# Antibody mutations at the surface of penicillinase repressor

The surface this antibody Fv covers on the Bacillota penicillinase repressor spans helices, strands and loops, mixing nonpolar side chains with acidic ones. Every structure and binding outcome here is computed rather than measured.

Target: MKVSHLTKRENEIMEIFWRSEKPLSSNDICLEAPHISKNTVQAVIRKLLSMNFIEIAGLGYNKNALTREFSPCISQAEYFDNFLVRDTSYELAANFIRQAEDIATLEQIEALIAERKEALQAA

Starting design: VH: QVQLVQSGAEVKKPGASVKVSCKASGYNITNYDFHWVRQAPGQGLEWMGRIKPRLDATKYAPRLQDRVTMTRDTSTSTVYMELSSLRSEDTAVYYCARGSVFYRFDLAVWGQGTTVTVSS VL: DVVMTQSPLSLPVTLGQPASISCKSSQSLVNSFGNNMLNWFQQRPGQSPRRLIYKASNRASGVPDRFSGSGSGTDFTLKISRVEAEDVGVYYCMQNYDLLLTFGQGTRLEIK

Folding the sequences together gives this model.
């Protein structure tokens, strides 16, 4: 089974979507990545739509007209999960916990661990 | 122990609206997508739509999009589904369901359900 | 919209015997990663649905190993190797390949 890797440009554009707190138009992408031509941005967006990596999330306003806005369908975590081996996942989790700088983050992880342990014991 | 706790049963008249809540206690709901699924008595499951709380972005089933509104309140870790212009055919159990952090469309966790009865 | 068709809709089974439920989709459910985006849910009487199988063949946490999923593309099967009394309920397939999620009609499993 072949795993679909993002090209360099596709990854750059997906990273813009993943870090955004709102849906983005193609013009928004062009503003965030001025080194990528508008034609390339539009071609990448068409491909990401066809792969179901992004979706049409609504309409926004550009100076002269309504334009489509997009949002990611998959998370960055979901994308990378398709490439990670089990031992690497443990190492990443351990490092994240070790480097966490607030107790709220650790409490959220504790809750996930407790939930998972309870689910396994119920089996 | 994350659970989805829904508001209580509702009895409504035709033409009214109902707003069902789904509380995800103790966690940041912006890490998840939330779905609503309903089930009429003796019938199968019908997906109604989904909200992405992080983006405040929604997508609704086409057959319901004129009557359904999904919202969220991040400060109370709660998502809402409101269905307007109720008909007797809207009598159902309404479930909220959450994806996992990795797979937002996998409906991994379900609420207990909220019975909405629309009496003629 | 992706149409999901289950068969049979009613499945009487003798305790301890195997059961098999078919689900067919109107289009391929294989995503860009090669995963079959097909899920199975169990709904016991009076309860919320629970996920049994995801990505066609992976058991969810806490699901007994007598449940298995198979198939690819458009044709999928849920099997129970030995039916137990607690398996009574309705079984649904669901696709999450498309952004508009759709369920099969459900298969009611009963002990005869």
């Amino acid at each position: 089974m072949k795993v679909s890797h993002l090209t360099k440009r596709e990854n750059e554009i997906m990273e813009i979507f993943w870090r955004s707190e709102k849906p983005l138009s193609s013009n928004d992408i062009c503003l965030e990545a001025p080194h990528i031509s508008k034609n390339t941005v539009q071609a990448v967006i068409r491909k990401l739509l066809s792969m179901n990596f992004i979706e049409i999330a609504g309409l926004g306003y550009n100076k002269n007209a309504l334009t489509r806005e997009f949002s990611p369908c998959i998370s960055q975590a979901e994308y990378f999960d398709n490439f990670l081996v089990r031992d690497t996942s443990y190492e990443l989790a351990a490092n994240f916990i070790r480097q966490a700088e607030d107790i709220a983050t650790l409490e959220q992880i504790e809750a996930l661990i407790a939930e998972r342990k309870e689910a396994l014991q119920a089996a | 122990q994350v659970q989805l706790v829904q508001s209580g049963a509702e009895v409504k008249k035709p033409g009214a609206s109902v707003k069902v809540s789904c509380k995800a206690s103790g966690y940041n709901i912006t890490n998840y997508d939330f779905h609503w699924v309903r089930q009429a008595p003796g019938q199968g499951l019908e997906w109604m739509g989904r909200i992405k709380p992080r983006l405040d972005a929604t997508k609704y089933a086409p057959r319901l999009q004129d009557r359904v509104t999904m919202t969220r309140d991040t400060s109370t870790s709660t998502v809402y589904m409101e269905l307007s212009s109720l008909r007797s055919e809207d009598t159902a159990v309404y479930y909220c369901a959450r994806g996992s952090v990795f797979y937002r469309f996998d409906l991994a966790v379900w609420g207990q359900g909220t019975t909405v009865t629309v009496s003629s | 919209d992706v149409v999901m068709t289950q068969s049979p809709l009613s499945l009487p089974v003798t305790l301890g015997q195997p059961a098999s439920i078919s689900c067919k989709s109107s289009q391929s459910l294989v995503n860009s990663f090669g995963n079959n985006m097909l899920n199975w849910f169990q709904q016991r009487p009076g309860q919320s649905p629970r996920r049994l199988i995801y990505k066609a063949s992976n058991r969810a946490s806490g699901v007994p190993d007598r449940f298995s999923g198979s198939g690819s593309g458009t044709d999928f099967t849920l099997k129970i190797s030995r039916v137990e009394a607690e398996d009574v309920g309705v079984y649904y397939c669901m696709q999450n390949y498309d952004l508009l999620l759709t369920f099969g009609q459900g298969t009611r499993l009963e002990i005869k």

Numbering runs sequentially along each chain, not by an antibody scheme. Binder residues are marked VH or VL; unmarked residues are the target's. Each mutant is made from, and compared with, the best design so far, called the reference.

## 1. VL F33->I

Q: VL F33 lies against V3, F53, I74, Y79, N82 and F83. What does isoleucine do here?

A: Predicted binding is weaker. The mutant cannot be placed reliably, but isoleucine probably fills this largely nonpolar pocket less well.

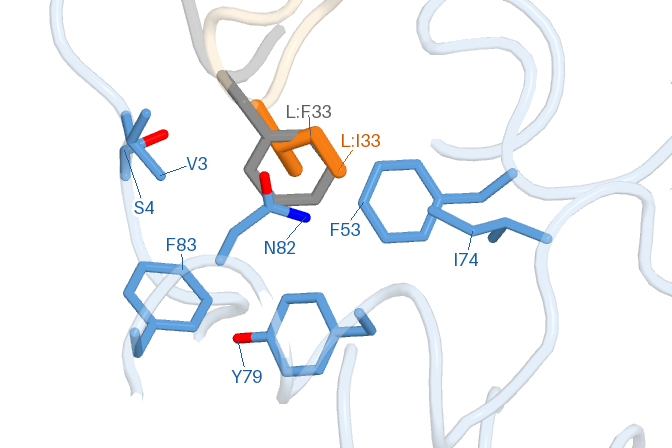
VL F33->I near F53, Y79 and F83, with the old side chain gray, the new one orange and target residues blue. In every panel, a dashed line is a polar contact in that particular model; a bond that most other predictions lack is treated as absent in the text.

## 2. VH R104->G and VL S32->V

Q: VH R104 grazes S75 and E78, while VL S32 touches F53 and shares a backbone hydrogen bond with S4. How do glycine and valine compare?

A: Predicted binding is about the same. VL V32 bonds backbone to backbone with V3 and contacts V3, M51 and F53; VH G104 skims E78. VH K52 loses its salt bridge to E55, so gains and losses may cancel.

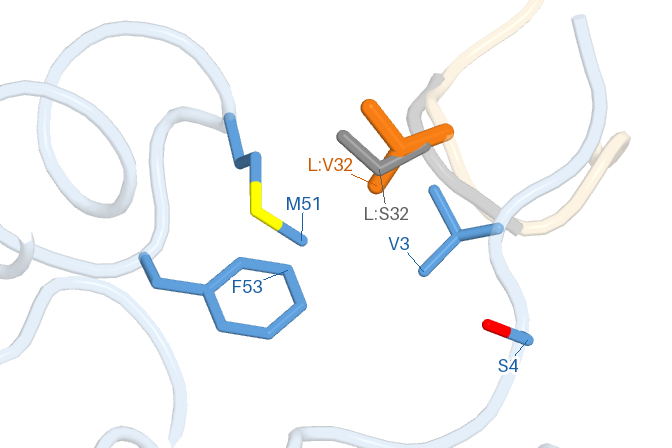
VL S32->V with V3, S4, M51 and F53.

## 3. VL S32->N and VL S61->E

Q: VL S32 meets S4 and F53, and VL S61 brushes R116, A119 and L120. What follows from replacing both?

A: The pair is expected to make little difference. VL N32 hydrogen-bonds to the M51 backbone, and VL E61 forms a salt bridge with R116. The bridge from VH K52 to E55 disappears, perhaps offsetting this.

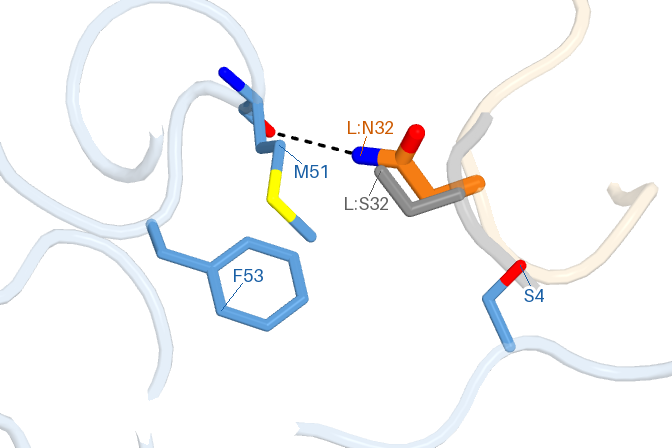
VL S32->N with S4, M51 and F53.

## 4. VL S32->F

Q: What if VL S32, beside S4 and F53, becomes phenylalanine?

A: This mutant is expected to be a stronger binder and becomes the reference. The ring rests against S4, H5, M51 and F53, and burying that surface likely outweighs the lost backbone bond.

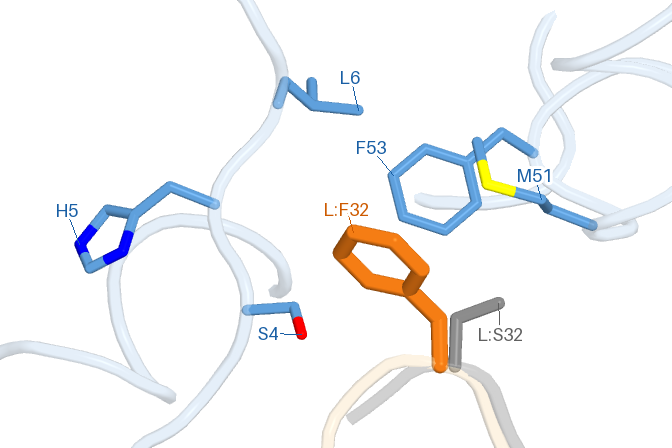
VL S32->F with S4, H5, M51 and F53.

## 5. VL K55->R

Q: VL K55 only just reaches N82. Does arginine change anything?

A: Predicted binding holds level. VL R55 finds no lasting partner, which may be why, although VH K59 gains a salt bridge to E55 and VH Y103 settles against D81.

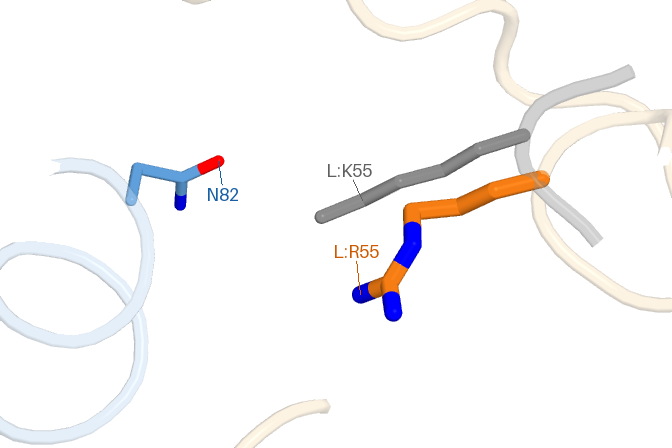
VL K55->R with N82.

## 6. VL F33->S

Q: VL F33 occupies the pocket that includes F53, Y79 and F83. How does serine fare?

A: Predicted binding is far weaker. No reliable bound structure emerges; presumably a small polar side chain leaves the pocket unfilled.

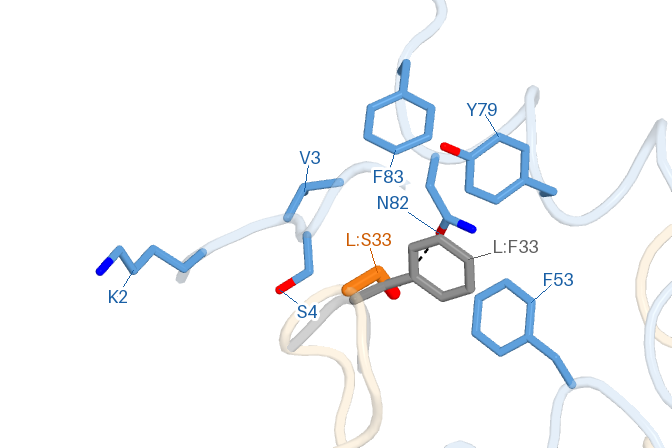
VL F33->S with V3, F53, Y79 and F83.

## 7. VL F32->Q

Q: VL F32 covers S4, H5, M51 and F53. What is the effect of glutamine?

A: It is expected to hurt. VL Q32 touches F53 and hydrogen-bonds to the M51 backbone, but probably buries less nonpolar surface. Backbone hydrogen bonds from VH F102 to S75 and VL Y97 to N52 also vanish.

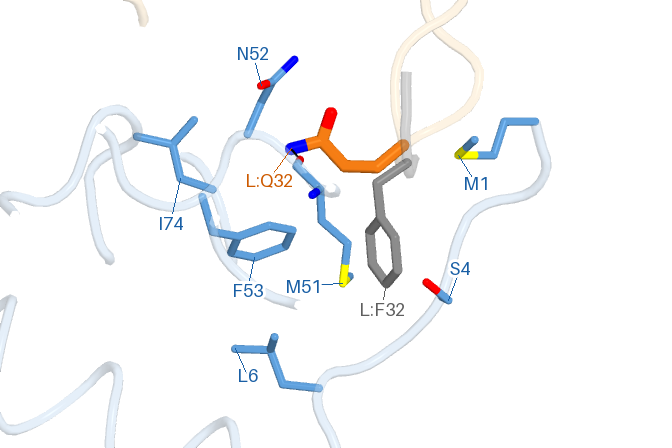
VL F32->Q with S4, M51, N52 and F53.

## 8. VL F32->V

Q: Suppose valine replaces the same ring over S4, H5, M51 and F53. What happens?

A: Predicted binding is similar, and VL F32 stays. Valine contacts V3, M51 and F53 and makes a backbone bond with V3, suggesting that a smaller nonpolar residue can serve. It shows no advantage over serine in mutant 2, but VH R104->G clouds that comparison.

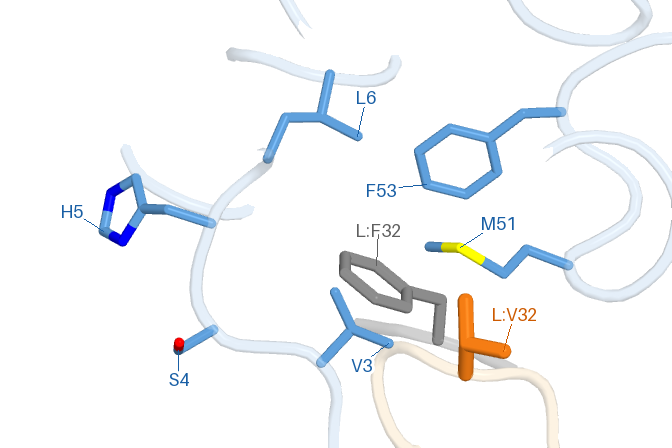
VL F32->V with V3, H5, M51 and F53.

## 9. VL S61->W

Q: In this reference, VL S61 hydrogen-bonds to R116. How does tryptophan compare?

A: Binding is expected to stay much the same. The ring lies along L112, E115 and R116, apparently an even trade for the hydrogen bond.

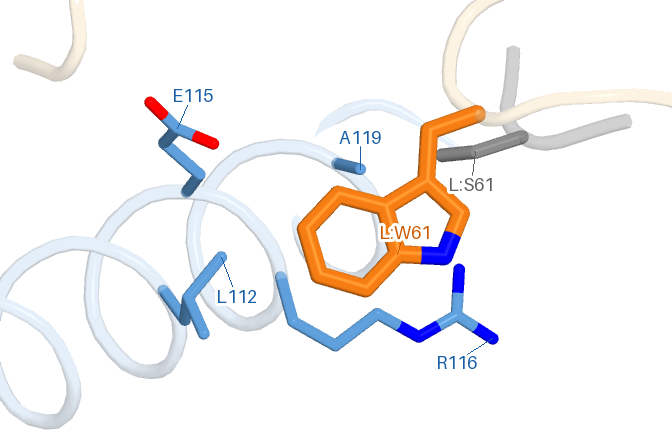
VL S61->W with L112, E115 and R116.

## 10. VL G34->A

Q: VL G34 brushes M1. What does adding a methyl group do?

A: Predicted binding hardly moves. Alanine sits against M1, but contact with a likely flexible chain end may be worth little.

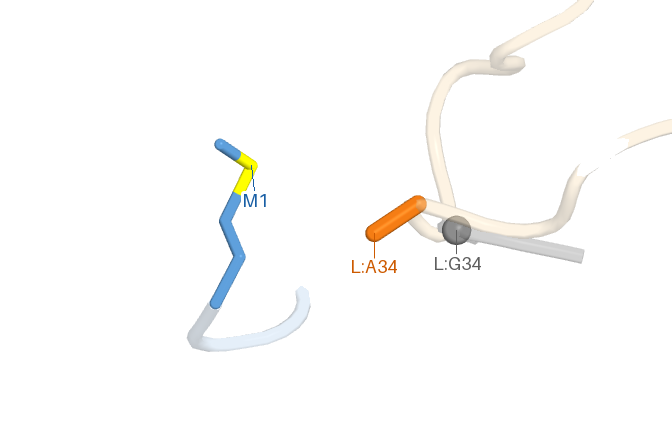
VL G34->A with M1.

## 11. VL S61->G

Q: What happens when VL S61, hydrogen-bonded to R116, loses its side chain?

A: The mutant is expected to bind about equally well. Glycine only skims R116 and A119, and VL F32 loses contact with H5. The hydrogen bond seems dispensable.

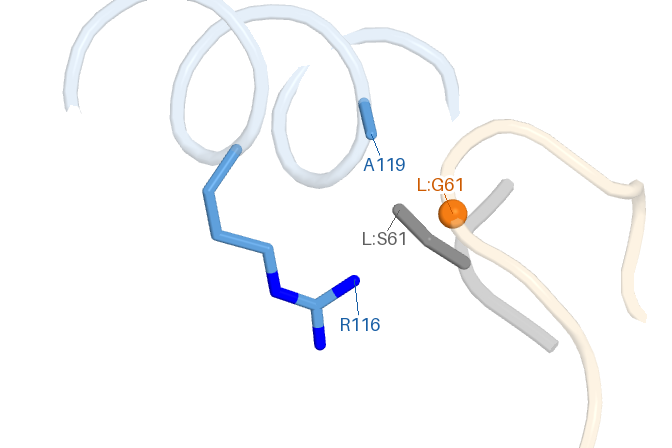
VL S61->G with R116 and A119.

## 12. VH A57->V

Q: VH A57 has no consistent contact with the target. Does valine matter here?

A: Predicted binding is stronger, making this the new reference. VH V57 reaches the target's own A57, and VH K59 gains a salt bridge to E55. Closer packing on this strand plausibly outweighs two losses: the VH F102 backbone bond to S75 and VH F105 packing against C73.

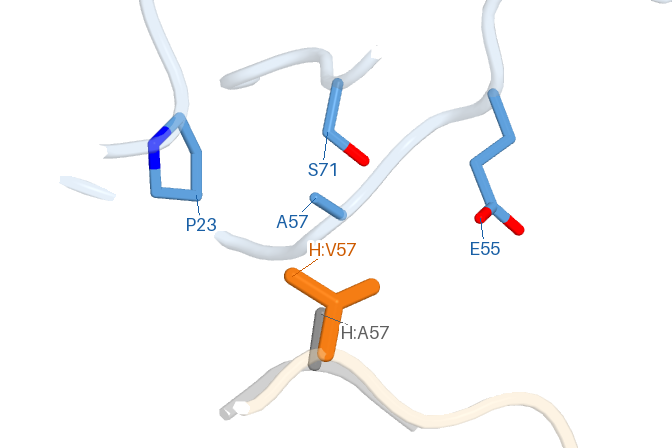
VH A57->V with target P23, E55, A57 and S71.

## 13. VH F102->L and VH F105->R

Q: VH F102 leans on D81, and VH F105 grazes C73. What comes of exchanging both rings?

A: The exchange is expected to help, and both mutations enter the reference. VH L102 contacts A77 as well as D81, while VH R105 lightly touches N52 and C73. Leucine may fit this helix better, but neither mutation is tested alone.

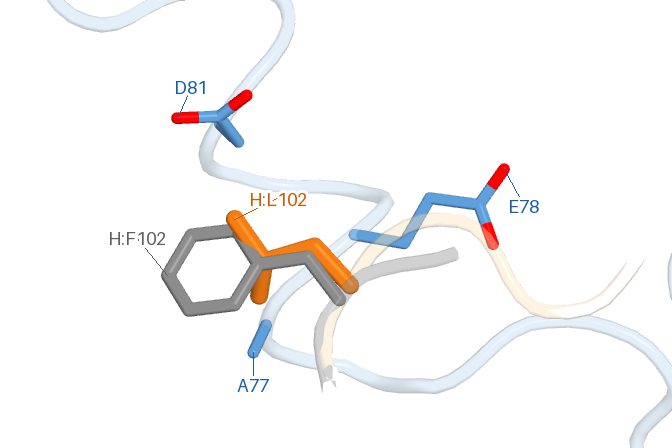
VH F102->L with A77, E78 and D81.

## 14. VH K52->Y

Q: VH K52 now hydrogen-bonds to the C73 backbone. How does tyrosine fare?

A: Predicted binding is essentially unchanged. VH Y52 makes no stable contact, but VH R104 may compensate by touching C73 and bonding to the P72 backbone.

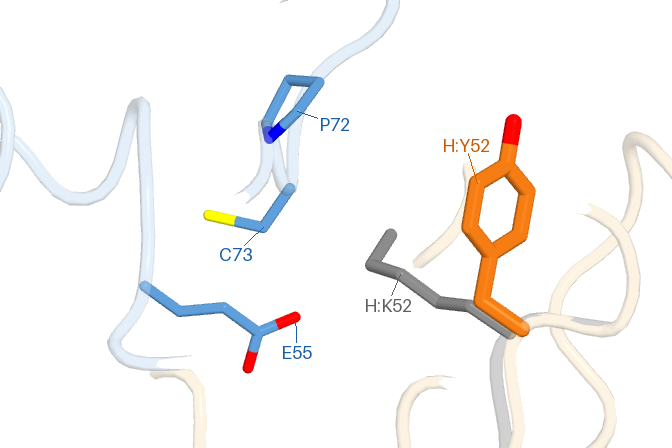
VH K52->Y with E55, P72 and C73.

## 15. VH L102->N and VL F33->N

Q: VH L102 covers A77 and D81, and VL F33 sits in its pocket by F53, Y79 and F83. What if both become asparagine?

A: The mutant is expected to be a far weaker binder. VL N33 hydrogen-bonds with E78 and N82 but abandons the nonpolar contacts. VH N102 trades packing for a backbone bond to S75, and VL F32 shifts toward I74 and Y79. Mutants 1 and 6 point to the lost ring, though the shares cannot be separated here.

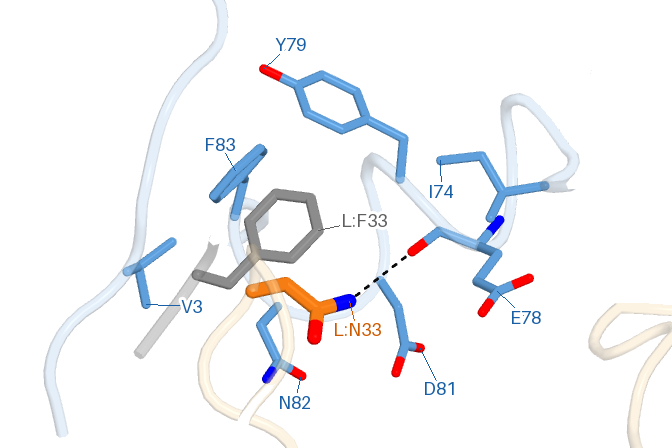
VL F33->N with E78, Y79, N82 and F83.

## 16. VH T58->R

Q: VH T58 does not reliably touch the target. What does a long, charged side chain do?

A: It is expected neither to help nor to hurt, probably because arginine also finds no partner.

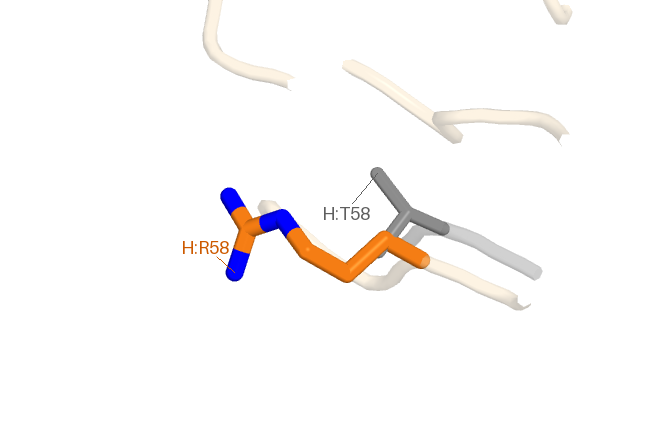
VH T58->R, with no target residue close enough to draw.

## 17. VH L102->R and VL N35->M

Q: VH L102 rests on A77 and D81, and VL N35 hydrogen-bonds to N82. How do arginine and methionine compare?

A: Predicted binding is weaker. VH R102 keeps the packing, adding a salt bridge to D81 and a backbone bond to S75. However, VL M35 merely grazes N82, VL F32 leaves L6, and VL S61 loses its bond to R116. The missing N82 hydrogen bond may matter, but either mutation could be responsible.

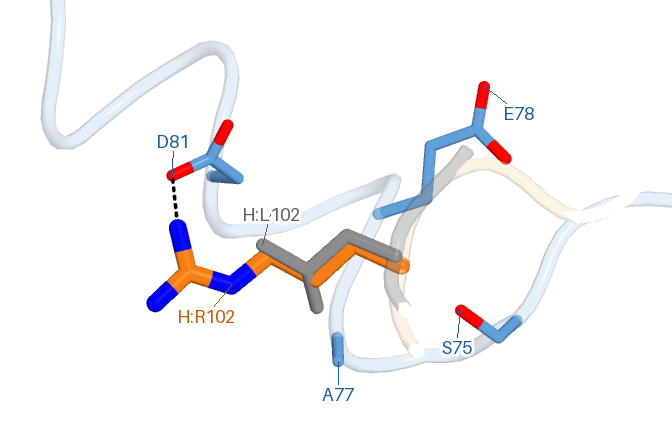
VH L102->R with S75, A77 and D81.

## The final design and what the target wants

The best design is mutant 13, carrying VL S32->F, VH A57->V, VH F102->L and VH F105->R. Its predicted binding is far stronger than the starting design's, and its interface is modelled with moderate confidence.

Final design: VH: QVQLVQSGAEVKKPGASVKVSCKASGYNITNYDFHWVRQAPGQGLEWMGRIKPRLDVTKYAPRLQDRVTMTRDTSTSTVYMELSSLRSEDTAVYYCARGSVLYRRDLAVWGQGTTVTVSS VL: DVVMTQSPLSLPVTLGQPASISCKSSQSLVNFFGNNMLNWFQQRPGQSPRRLIYKASNRASGVPDRFSGSGSGTDFTLKISRVEAEDVGVYYCMQNYDLLLTFGQGTRLEIK

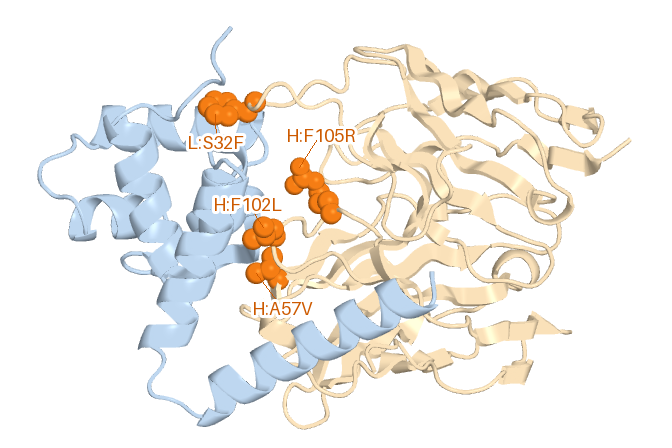
The final complex, with the target pale blue, the binder pale orange and side chains that differ from the start as orange spheres.

The predictions most clearly favor phenylalanine at VL 33, in the pocket formed by V3, F53, I74, Y79, N82 and F83. They also favor phenylalanine, or possibly valine, at VL 32 against M51 and F53, and valine at VH 57 against target A57. VH L102 and VH R105 are supported only as a pair.

Around this packing, the modelled interface pairs positive VH R50 and VH K59 with E55, and hydrogen-bonds VH Y103 to D81 and VL N35 to N82, though none is tested alone. VL 61 tolerates very different side chains.

The predictions disfavor replacing the VL 33 ring, especially with a small polar residue, putting glutamine at VL 32, or combining VH R102 with VL M35. An added salt bridge or hydrogen bond does not by itself ensure stronger predicted binding.